Notebook: changes to a nanobody against an iron-only hydrogenase system regulator

The binder covers a mostly helical face of the target, an iron-only hydrogenase system regulator from Bacteroidota. Greasy spots there sit beside charged side chains, with short loops at the edge. Every structure and every binding outcome below was computed by a model; nothing was measured.

Target sequence: MRVIGILIENRDKDAIMSVQKTLTAYGCVIRTRLGVNEEFLGRPAGLVLLELTGDEIQMDLLEKDLLKLPGIILGKMVL
Starting nanobody: QVQLQESGGGLVQAGGSLRLSCAASGSLTNVIFEGWYRQAPGKLRELVAAINKTDDEAYADSVKGRFTISRDNAKNTVYLQMNSLKAEDTAVYYCNARELIDDEPYQYWGQGTQVTVSS

The two are predicted to dock like this:
């Protein structure tokens, strides 16, 4: 099981929209999507947690696409 | 309507090579994912190789180092180079493409091409 955390600094609207479009493109590997409002370095941030399921190849490509988006911090945990 | 057409399948000896092609016969405007799946008799369909819109490649462990996916945007064609073929690679191979149109995902499949690896 793979879990991805996406921290969107300053809740940047363009970054949020880009993340949402990317997740839509890979919707078949997302079992759970949880959005949380956070604070990072004294500023608002969005945190999105994903539980991934199914095809590891598509999970790998999702991660690569997310890493190319500006204004986010990505963390991964493999359970 | 976009249609995908596979070609290049056939019978090959173990250790041999084949190159599969997948040509799109319509307009793909915002392709986000292209991949090769295979299905052997009595088994579930599995993704073996994929390429995203920025040319990142990913492979199943069972084919890493032997299969290579590539794309020719000028010909609207995706390829699967299959080297060092094994009997367990025998399957029908399907190409798949996904695009976003107005932020909605669409998925297209070819009809498949048979690959048979003899020992």
């Amino acid at each position: 099981m793979r879990v991805i955390g996406i921290l969107i600094e300053n809740r940047d609207k363009d970054a949020i929209m880009s993340v949402q479009k990317t997740l839509t493109a890979y919707g078949c590997v997302i079992r759970t999507r949880l959005g949380v409002n956070e604070e990072f370095l004294g500023r608002p941030a969005g945190l999105v947690l994903l539980e991934l399921t199914g095809d590891e190849i598509q999970m790998d490509l999702l991660e690569k696409d997310l890493l190319k988006l500006p204004g986010i911090i990505l963390g991964k945990m493999v359970l | 309507q976009v249609q995908l057409q596979e070609s290049g399948g056939g019978l090959v000896q173990a250790g041999g090579s084949l190159r599969l092609s997948c040509a799109a016969s319509g307009s793909l405007t915002n392709v986000i994912f292209e991949g090769w799946y295979r299905q052997a008799p009595g088994k579930l369909r599995e993704l073996v190789a994929a390429i995203n819109k920025t040319d990142d490649e990913a492979y199943a462990d069972s084919v890493k180092g032997r299969f290579t996916i590539s794309r020719d945007n000028a010909k609207n064609t995706v390829y699967l180079q299959m080297n060092s073929l094994k009997a367990e690679d025998t399957a029908v191979y399907y190409c798949n493409a996904r695009e976003l149109i107005d932020d909605e995902p669409y998925q297209y499949w070819g009809q498949g091409t048979q690959v048979t690896v003899s020992s």

On the target, Lys21, Thr24, Ala25 and Tyr26 lie on one helical stretch, and Ile57, Gln58, Asp60, Leu61, Lys64, Asp65 and Lys68 on another. In the starting model, the binder's CDR1 placed Ile32 on the target's Ala25 and Phe33 on Gln58 and Leu61. CDR2 did much of the work: Asn52 and Ala58 touched Leu61, Asn52 also hydrogen-bonded to Asp65, and Asp56 formed a salt bridge with Lys68. From CDR3, Arg98 hydrogen-bonded to Gln58 and Asp103 paired with Lys21. Each step below altered the running best, and a change was carried forward only when the model predicted stronger binding.

Step 1. Asn30Asp, in CDR1. Introduced into this binder, it was predicted to be a neutral change for binding, and the running best stayed as it was. Neither Asn30 nor Asp30 held a steady contact with the target in the models. A new negative charge that meets no partner would be expected to matter little, which fits the result.

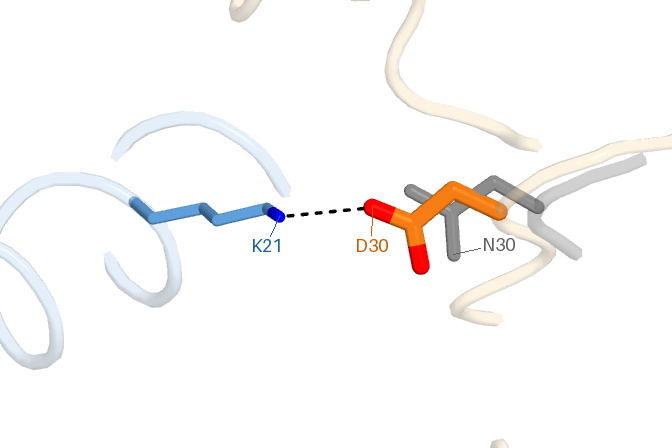
Close-up of Asn30Asp, with the old side chain in gray, the new one in orange and the target's Lys21 in blue. Throughout, dashed lines are the polar contacts of just the one model drawn; some don't hold up in repeat predictions, and the text doesn't count them.

Step 2. Ile32Val, also in CDR1. The variant probably bound more strongly, by the model's prediction, and it became the running best. Both side chains rested on the target's Ala25. Valine is greasy like isoleucine but one carbon smaller, so a neater fit against this small residue is a possible reason.

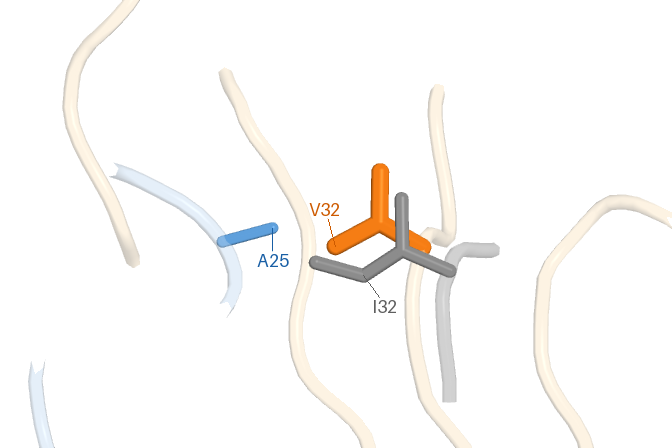
Close-up of Ile32Val beside the target's Ala25.

Step 3. Val31Leu in CDR1 together with Ile101Val in CDR3. The interface with the target was predicted to be about as stable as before, so neither change was kept. None of the four side chains made a steady contact with the target. Swapping one greasy side chain for another away from the contacts gave the model little to respond to.

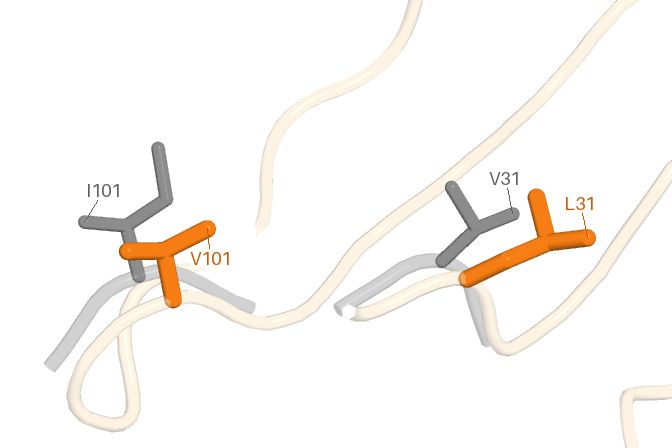
Close-up of Val31Leu and Ile101Val, with no target residue close enough to be drawn.

Step 4. Asn52Thr and Asp56Asn, both in CDR2. The predicted binding call against the target was a loss, and the running best stood. Before, Asn52 hydrogen-bonded to the target's Asp65, while Asp56 lay along Lys64 and formed a salt bridge with Lys68. The variant's modelled placement was too uncertain for its contacts to be read. Neutral Asn56 cannot form that salt bridge, a plausible part of the loss, though the two changes were not separated.

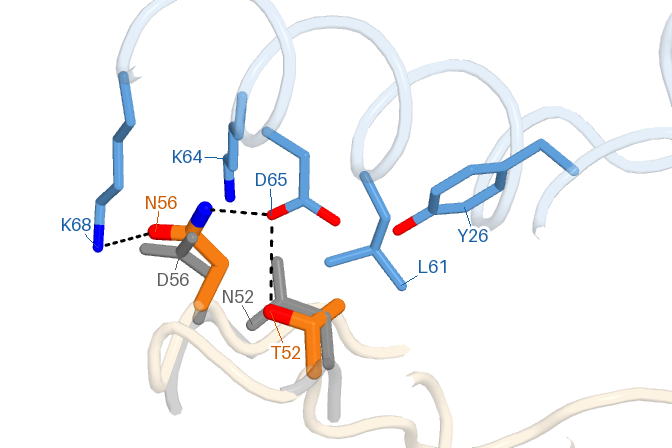
Close-up of Asn52Thr and Asp56Asn near the target's Tyr26, Leu61, Lys64, Asp65 and Lys68.

Step 5. Asn52Thr again, now with Asp56Glu. With both made, the binder was predicted to grip the target far more loosely than the running best did, and they were dropped. Glutamate keeps the negative charge of Asp56 but is one carbon longer. Again no reliable placement came out. Charge alone was evidently not enough in this pair; the extra length may have fitted poorly beside Lys64 and Lys68.

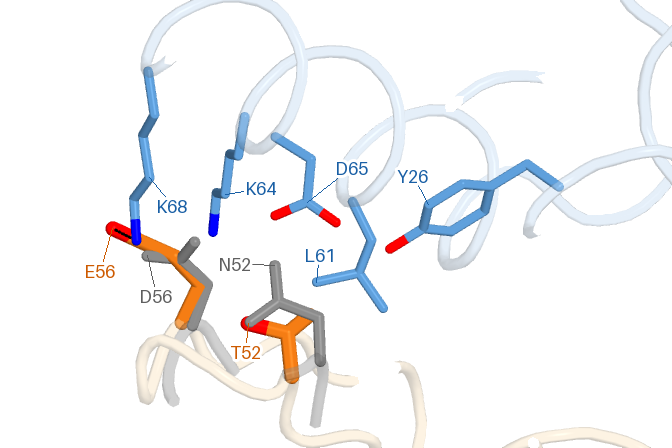
Close-up of Asn52Thr and Asp56Glu near the target's Tyr26, Leu61, Lys64, Asp65 and Lys68.

Step 6. Asn30Asp, Glu57Pro and Ala58Ser. By the model's reckoning, the triple variant was a stronger binder than the running best, and all three changes were carried forward. Asp30 still had no steady contact, and the backbone of residue 57 kept its hydrogen bond to the target's Lys64. Ser58 stayed against Leu61, reached Ile57 and Asp60, and gained a hydrogen bond to Asp60. That polar contact may have helped, but the trio was not taken apart.

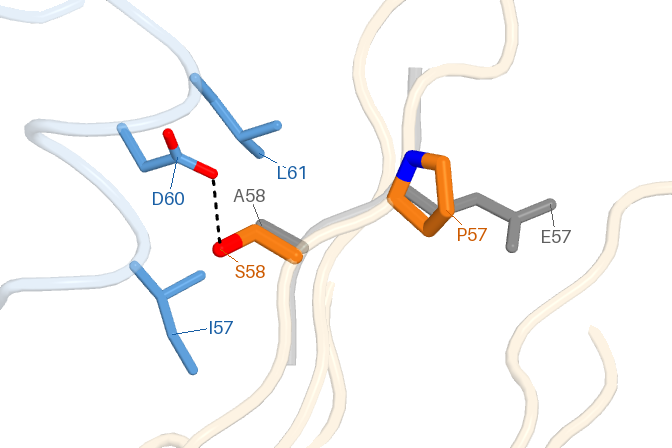
Close-up of Glu57Pro and Ala58Ser near the target's Ile57, Asp60 and Leu61.

Step 7. Asn52Tyr and Tyr59Ile, in CDR2. Introduced into this binder, the pair was predicted to be a severe setback for binding, and it was not kept. Asn52 had touched the target's Leu61 and Asp65 and hydrogen-bonded to the latter; Tyr59 had only grazed Ile57. The model could not settle on a pose for the variant. Tyrosine is much bulkier than asparagine and may have been too large for this spot, though losing Tyr59 could also have contributed.

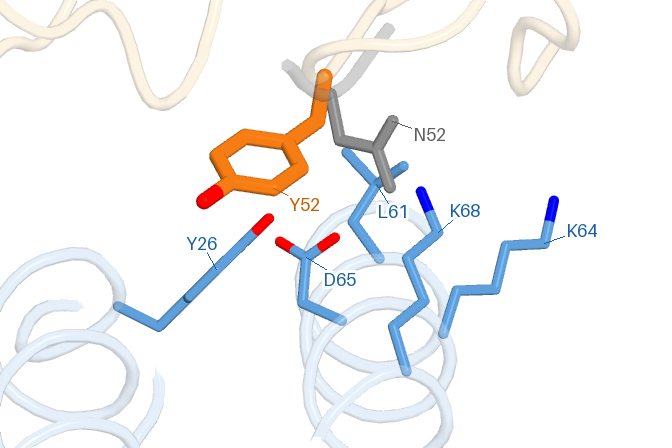
Close-up of Asn52Tyr near the target's Tyr26, Leu61, Lys64, Asp65 and Lys68.

Step 8. Asn52Tyr once more, this time with Tyr59Thr. The variant probably bound much less strongly, according to the prediction, and the running best was unchanged. The contacts at stake were those of step 7, and once more no dependable pose emerged. The repeat is consistent with Tyr52 being too bulky, but Tyr59 was replaced both times, so the blame cannot be assigned.

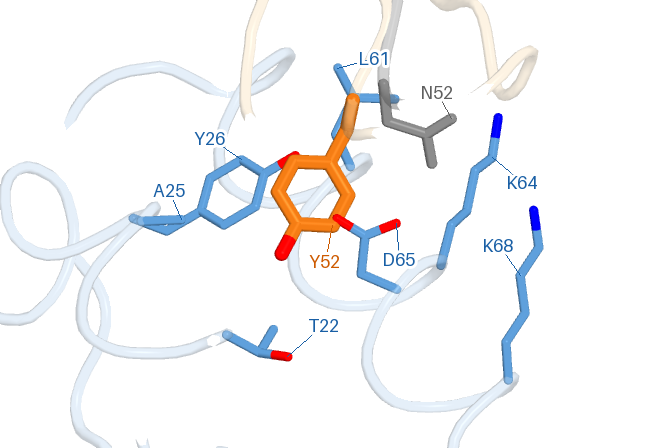
Close-up of Asn52Tyr, laid onto the earlier design's pose, near the target's Leu61, Lys64, Asp65 and Lys68.

Step 9. Tyr106Val, in CDR3. The interface with the target was predicted to be more stable, and the change was carried forward. Neither side chain made a steady contact with the target. Elsewhere in CDR3, Asp103 no longer lay against the target's Lys21, nor Pro105 against Thr24. The contacts therefore do not explain the gain.

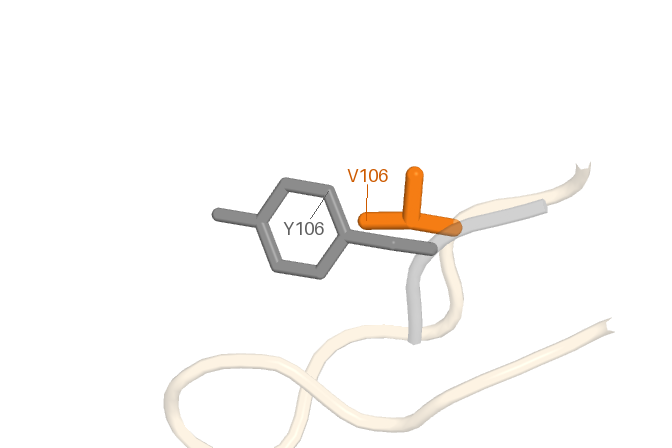
Close-up of Tyr106Val, with no target residue close enough to be drawn.

Step 10. Ile51Tyr and Tyr59Trp in CDR2, with Pro105Thr in CDR3. The predicted binding call against the target was a heavy loss, and all three changes were dropped. The old residues had made only marginal contacts, with the target's Leu61, Ile57 and Thr24 respectively. The variant's placement could not be trusted. Two of the new side chains are larger, so crowding within CDR2 is possible, but no single change can be singled out.

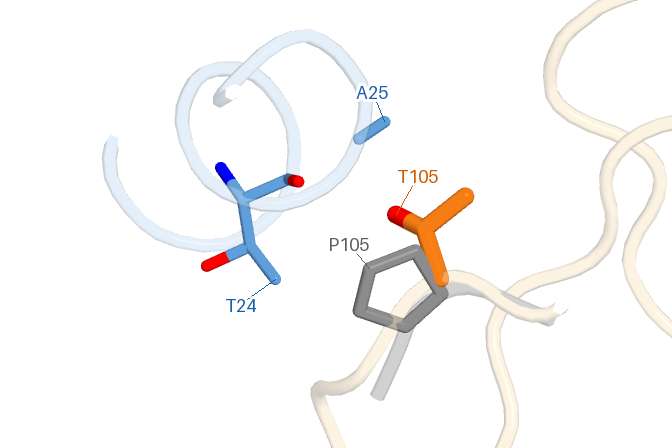
Close-up of Pro105Thr, laid onto the earlier design's pose, near the target's Thr24 and Ala25.

Step 11. Asp56Leu and Pro57Phe, in CDR2. Once these were made, the binder was predicted to grip the target far more loosely than the running best did, and neither was kept. Asp56 had held its salt bridge with the target's Lys68, and the backbone of Pro57 a hydrogen bond to Lys64. No firm pose replaced them. Greasy Leu56 cannot pair with a lysine, which probably hurt, though Phe57 may have added to the damage.

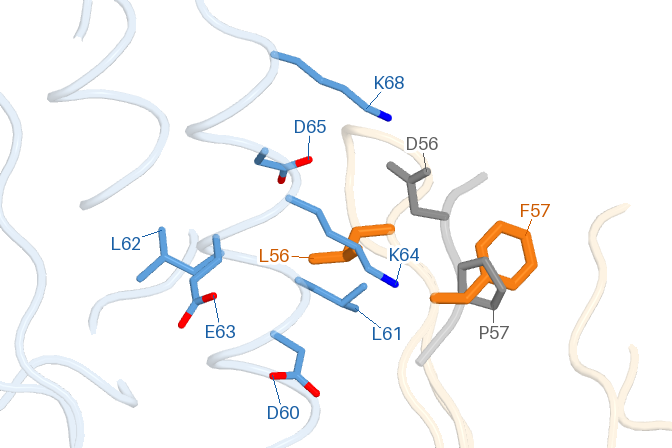
Close-up of Asp56Leu and Pro57Phe, laid onto the earlier design's pose, near the target's Asp60, Leu61, Lys64, Asp65 and Lys68.

Step 12. Asn52Thr in CDR2 with Gln107Asp in CDR3. By the model's reckoning, the variant was a stronger binder than the running best, and both changes were carried forward. Thr52 kept its contact with the target's Leu61 but gave up Asp65 and the hydrogen bond there; residue 107 touched nothing before or after. Val32 and Phe33 now reached Tyr26, and Asp56 no longer sat close to the like-charged Asp65. Those shifts may have outweighed the lost bond, but the pair was not separated.

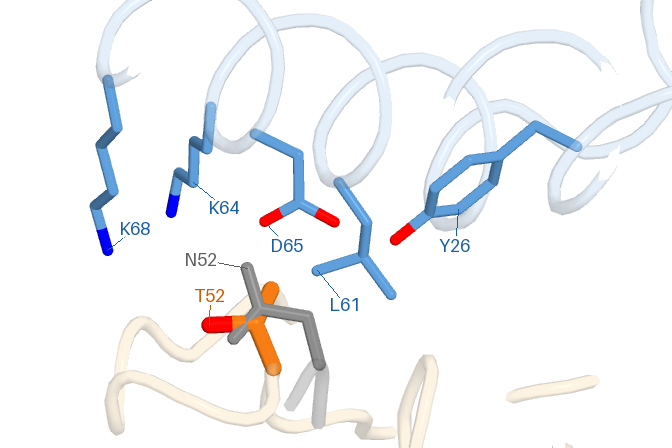
Close-up of Asn52Thr near the target's Tyr26, Leu61, Lys64, Asp65 and Lys68.

Step 13. The binder's Asp55Gly, in CDR2. Introduced into this binder, it was predicted to be a neutral change for binding, and it was not adopted. Neither residue had a steady contact with the target, although Thr52 now touched the target's Asp65. Removing a side chain that met no partner would be expected to cost little.

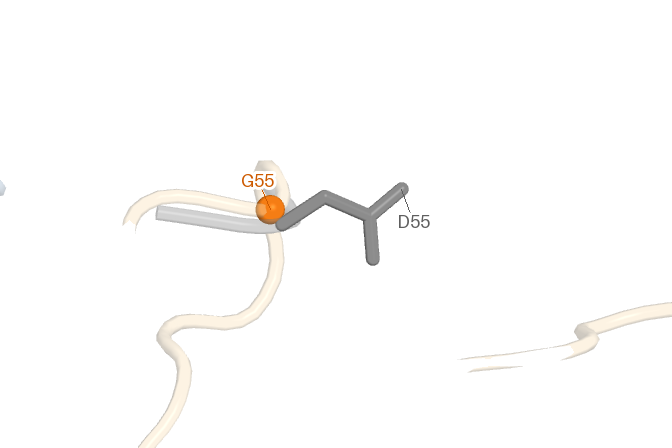
Close-up of the binder's Asp55Gly, with no target residue close enough to be drawn.

Step 14. Val31Leu in CDR1 with Glu99Asp in CDR3. The variant probably bound more strongly, by the model's prediction, and both changes were carried forward. Neither position touched the target steadily before or after, and the backbone hydrogen bond from Pro57 to the target's Lys64 disappeared. The contacts offer no reason for the gain. Val31Leu had made no clear difference in step 3, but its partner there was different.

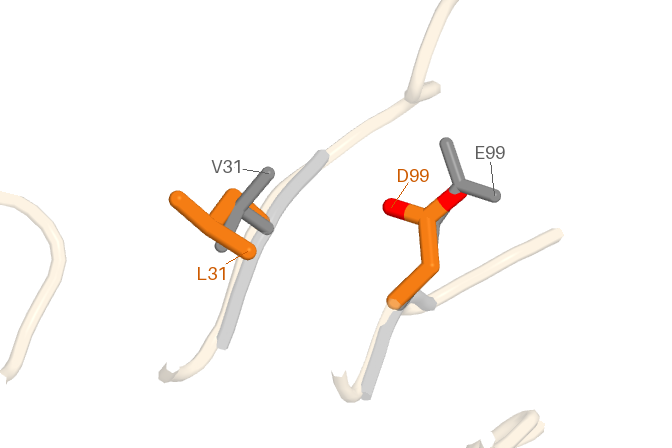
Close-up of Val31Leu and Glu99Asp, with no target residue close enough to be drawn.

Step 15. Ala50Ser, alone, in CDR2. The interface with the target was predicted to be far less stable, and the running best stood. Ala50 had rested on the target's Leu61; with Ser50 the model gave no pose worth reading. Serine adds a polar group where a small greasy side chain had met a greasy partner, a likely source of the trouble.

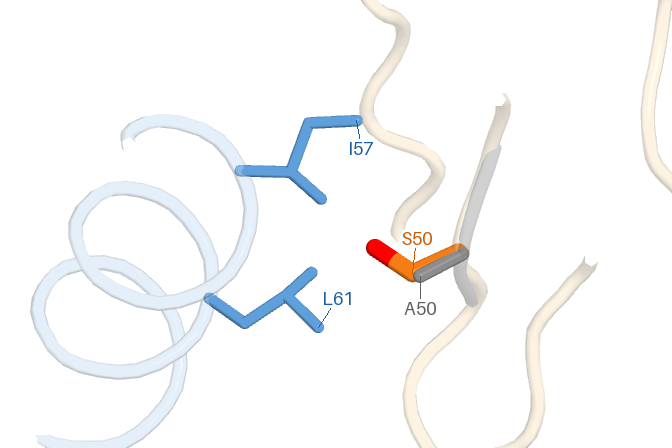
Close-up of Ala50Ser, laid onto the earlier design's pose, near the target's Ile57 and Leu61.

Step 16. Asp56Thr, alone, in CDR2. The predicted binding call against the target was a loss, and Asp56 was retained. Here the contacts could be read: Thr56 still lay against the target's Lys64, but a hydrogen bond to Lys68 replaced the salt bridge. Thr54 also lost its packing against Lys68. Giving up the negative charge beside two lysines is the likeliest reason.

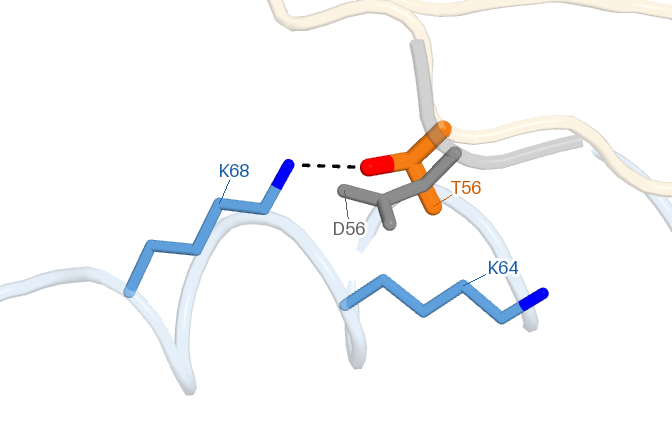
Close-up of Asp56Thr near the target's Lys64 and Lys68.

Step 17. Asp30Gly in CDR1 with Pro57Arg in CDR2. Once these were made, the binder was predicted to grip the target about as tightly as the running best did, and neither was adopted. Asp30 had by now formed a salt bridge with the target's Lys21, which Gly30 cannot make. The backbone of Arg57 regained a hydrogen bond to Lys64. One may have offset the other, or both may count for little.

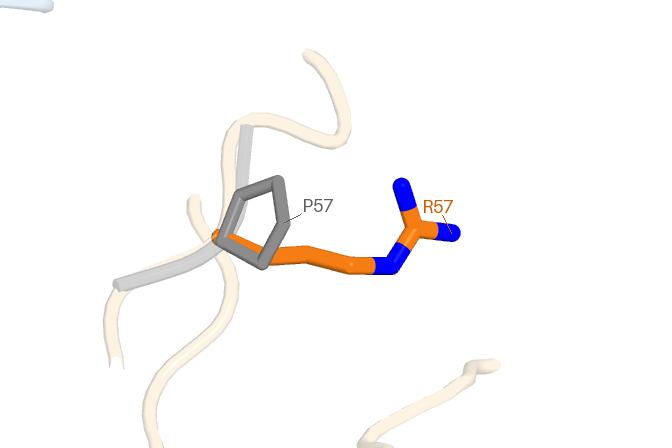
Close-up of Pro57Arg, with no target residue close enough to be drawn.

Step 18. Ser58Asn and Tyr59Phe, in CDR2. By the model's reckoning, the variant was a much weaker binder than the running best, and it was dropped. Ser58 had hydrogen-bonded to the target's Asp60; the larger Asn58 touched Asp60 and Ile57 without that bond. Phe59 grazed Ile57 just as Tyr59 had. Ala50 also came away from Leu61, and Asp56 from Lys64. The bulkier residue at 58 may have disturbed its neighbors, but Tyr59Phe was not tested apart.

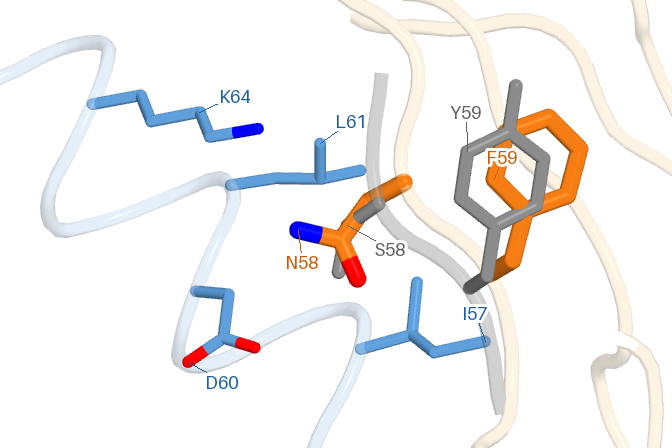
Close-up of Ser58Asn and Tyr59Phe near the target's Ile57, Asp60, Leu61 and Lys64.

The overall best was therefore the design from step 14, predicted to bind far more strongly than the starting nanobody. It carries Asn30Asp, Val31Leu, Ile32Val, Asn52Thr, Glu57Pro, Ala58Ser, Glu99Asp, Tyr106Val and Gln107Asp.

Final nanobody: QVQLQESGGGLVQAGGSLRLSCAASGSLTDLVFEGWYRQAPGKLRELVAAITKTDDPSYADSVKGRFTISRDNAKNTVYLQMNSLKAEDTAVYYCNARDLIDDEPVDYWGQGTQVTVSS

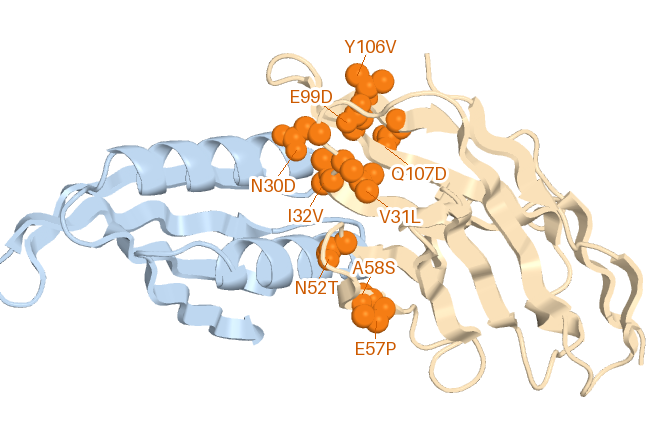
The whole final complex, with the target in pale blue, the binder in pale orange, and the side chains that differ from the start shown as orange spheres.

What this target wants from a binder, as far as the predictions go, is a CDR2 that suits both its greasy Leu61 and the charges around it. They favor aspartate at 56, facing the target's Lys64 and Lys68: threonine alone was worse, and asparagine, glutamate and leucine all fared badly in pairs. At 50 they favor small, greasy alanine over serine. At 52, threonine was accepted alongside Gln107Asp, while bulky tyrosine appeared only in poor variants. Serine at 58 can hydrogen-bond to Asp60, and asparagine there is best avoided, though both verdicts come from combined changes. Tyr59 is safer left alone, since every variant that replaced it did much worse, always with other changes present.

In CDR1, valine at 32 suits the target's Ala25, with Tyr26 also in reach in the final model. Phe33 there covers Tyr26, Gln58 and Leu61, and in CDR3 Arg98 hydrogen-bonds to Gln58 and to the backbone of Ala25; neither was varied, so their worth is inferred from contacts alone. Positions 30 and 55 look tolerant. The predicted gains that came with changes at 31, 99, 106 and 107 have no explanation in direct contacts, and are better treated as leads to test than as rules.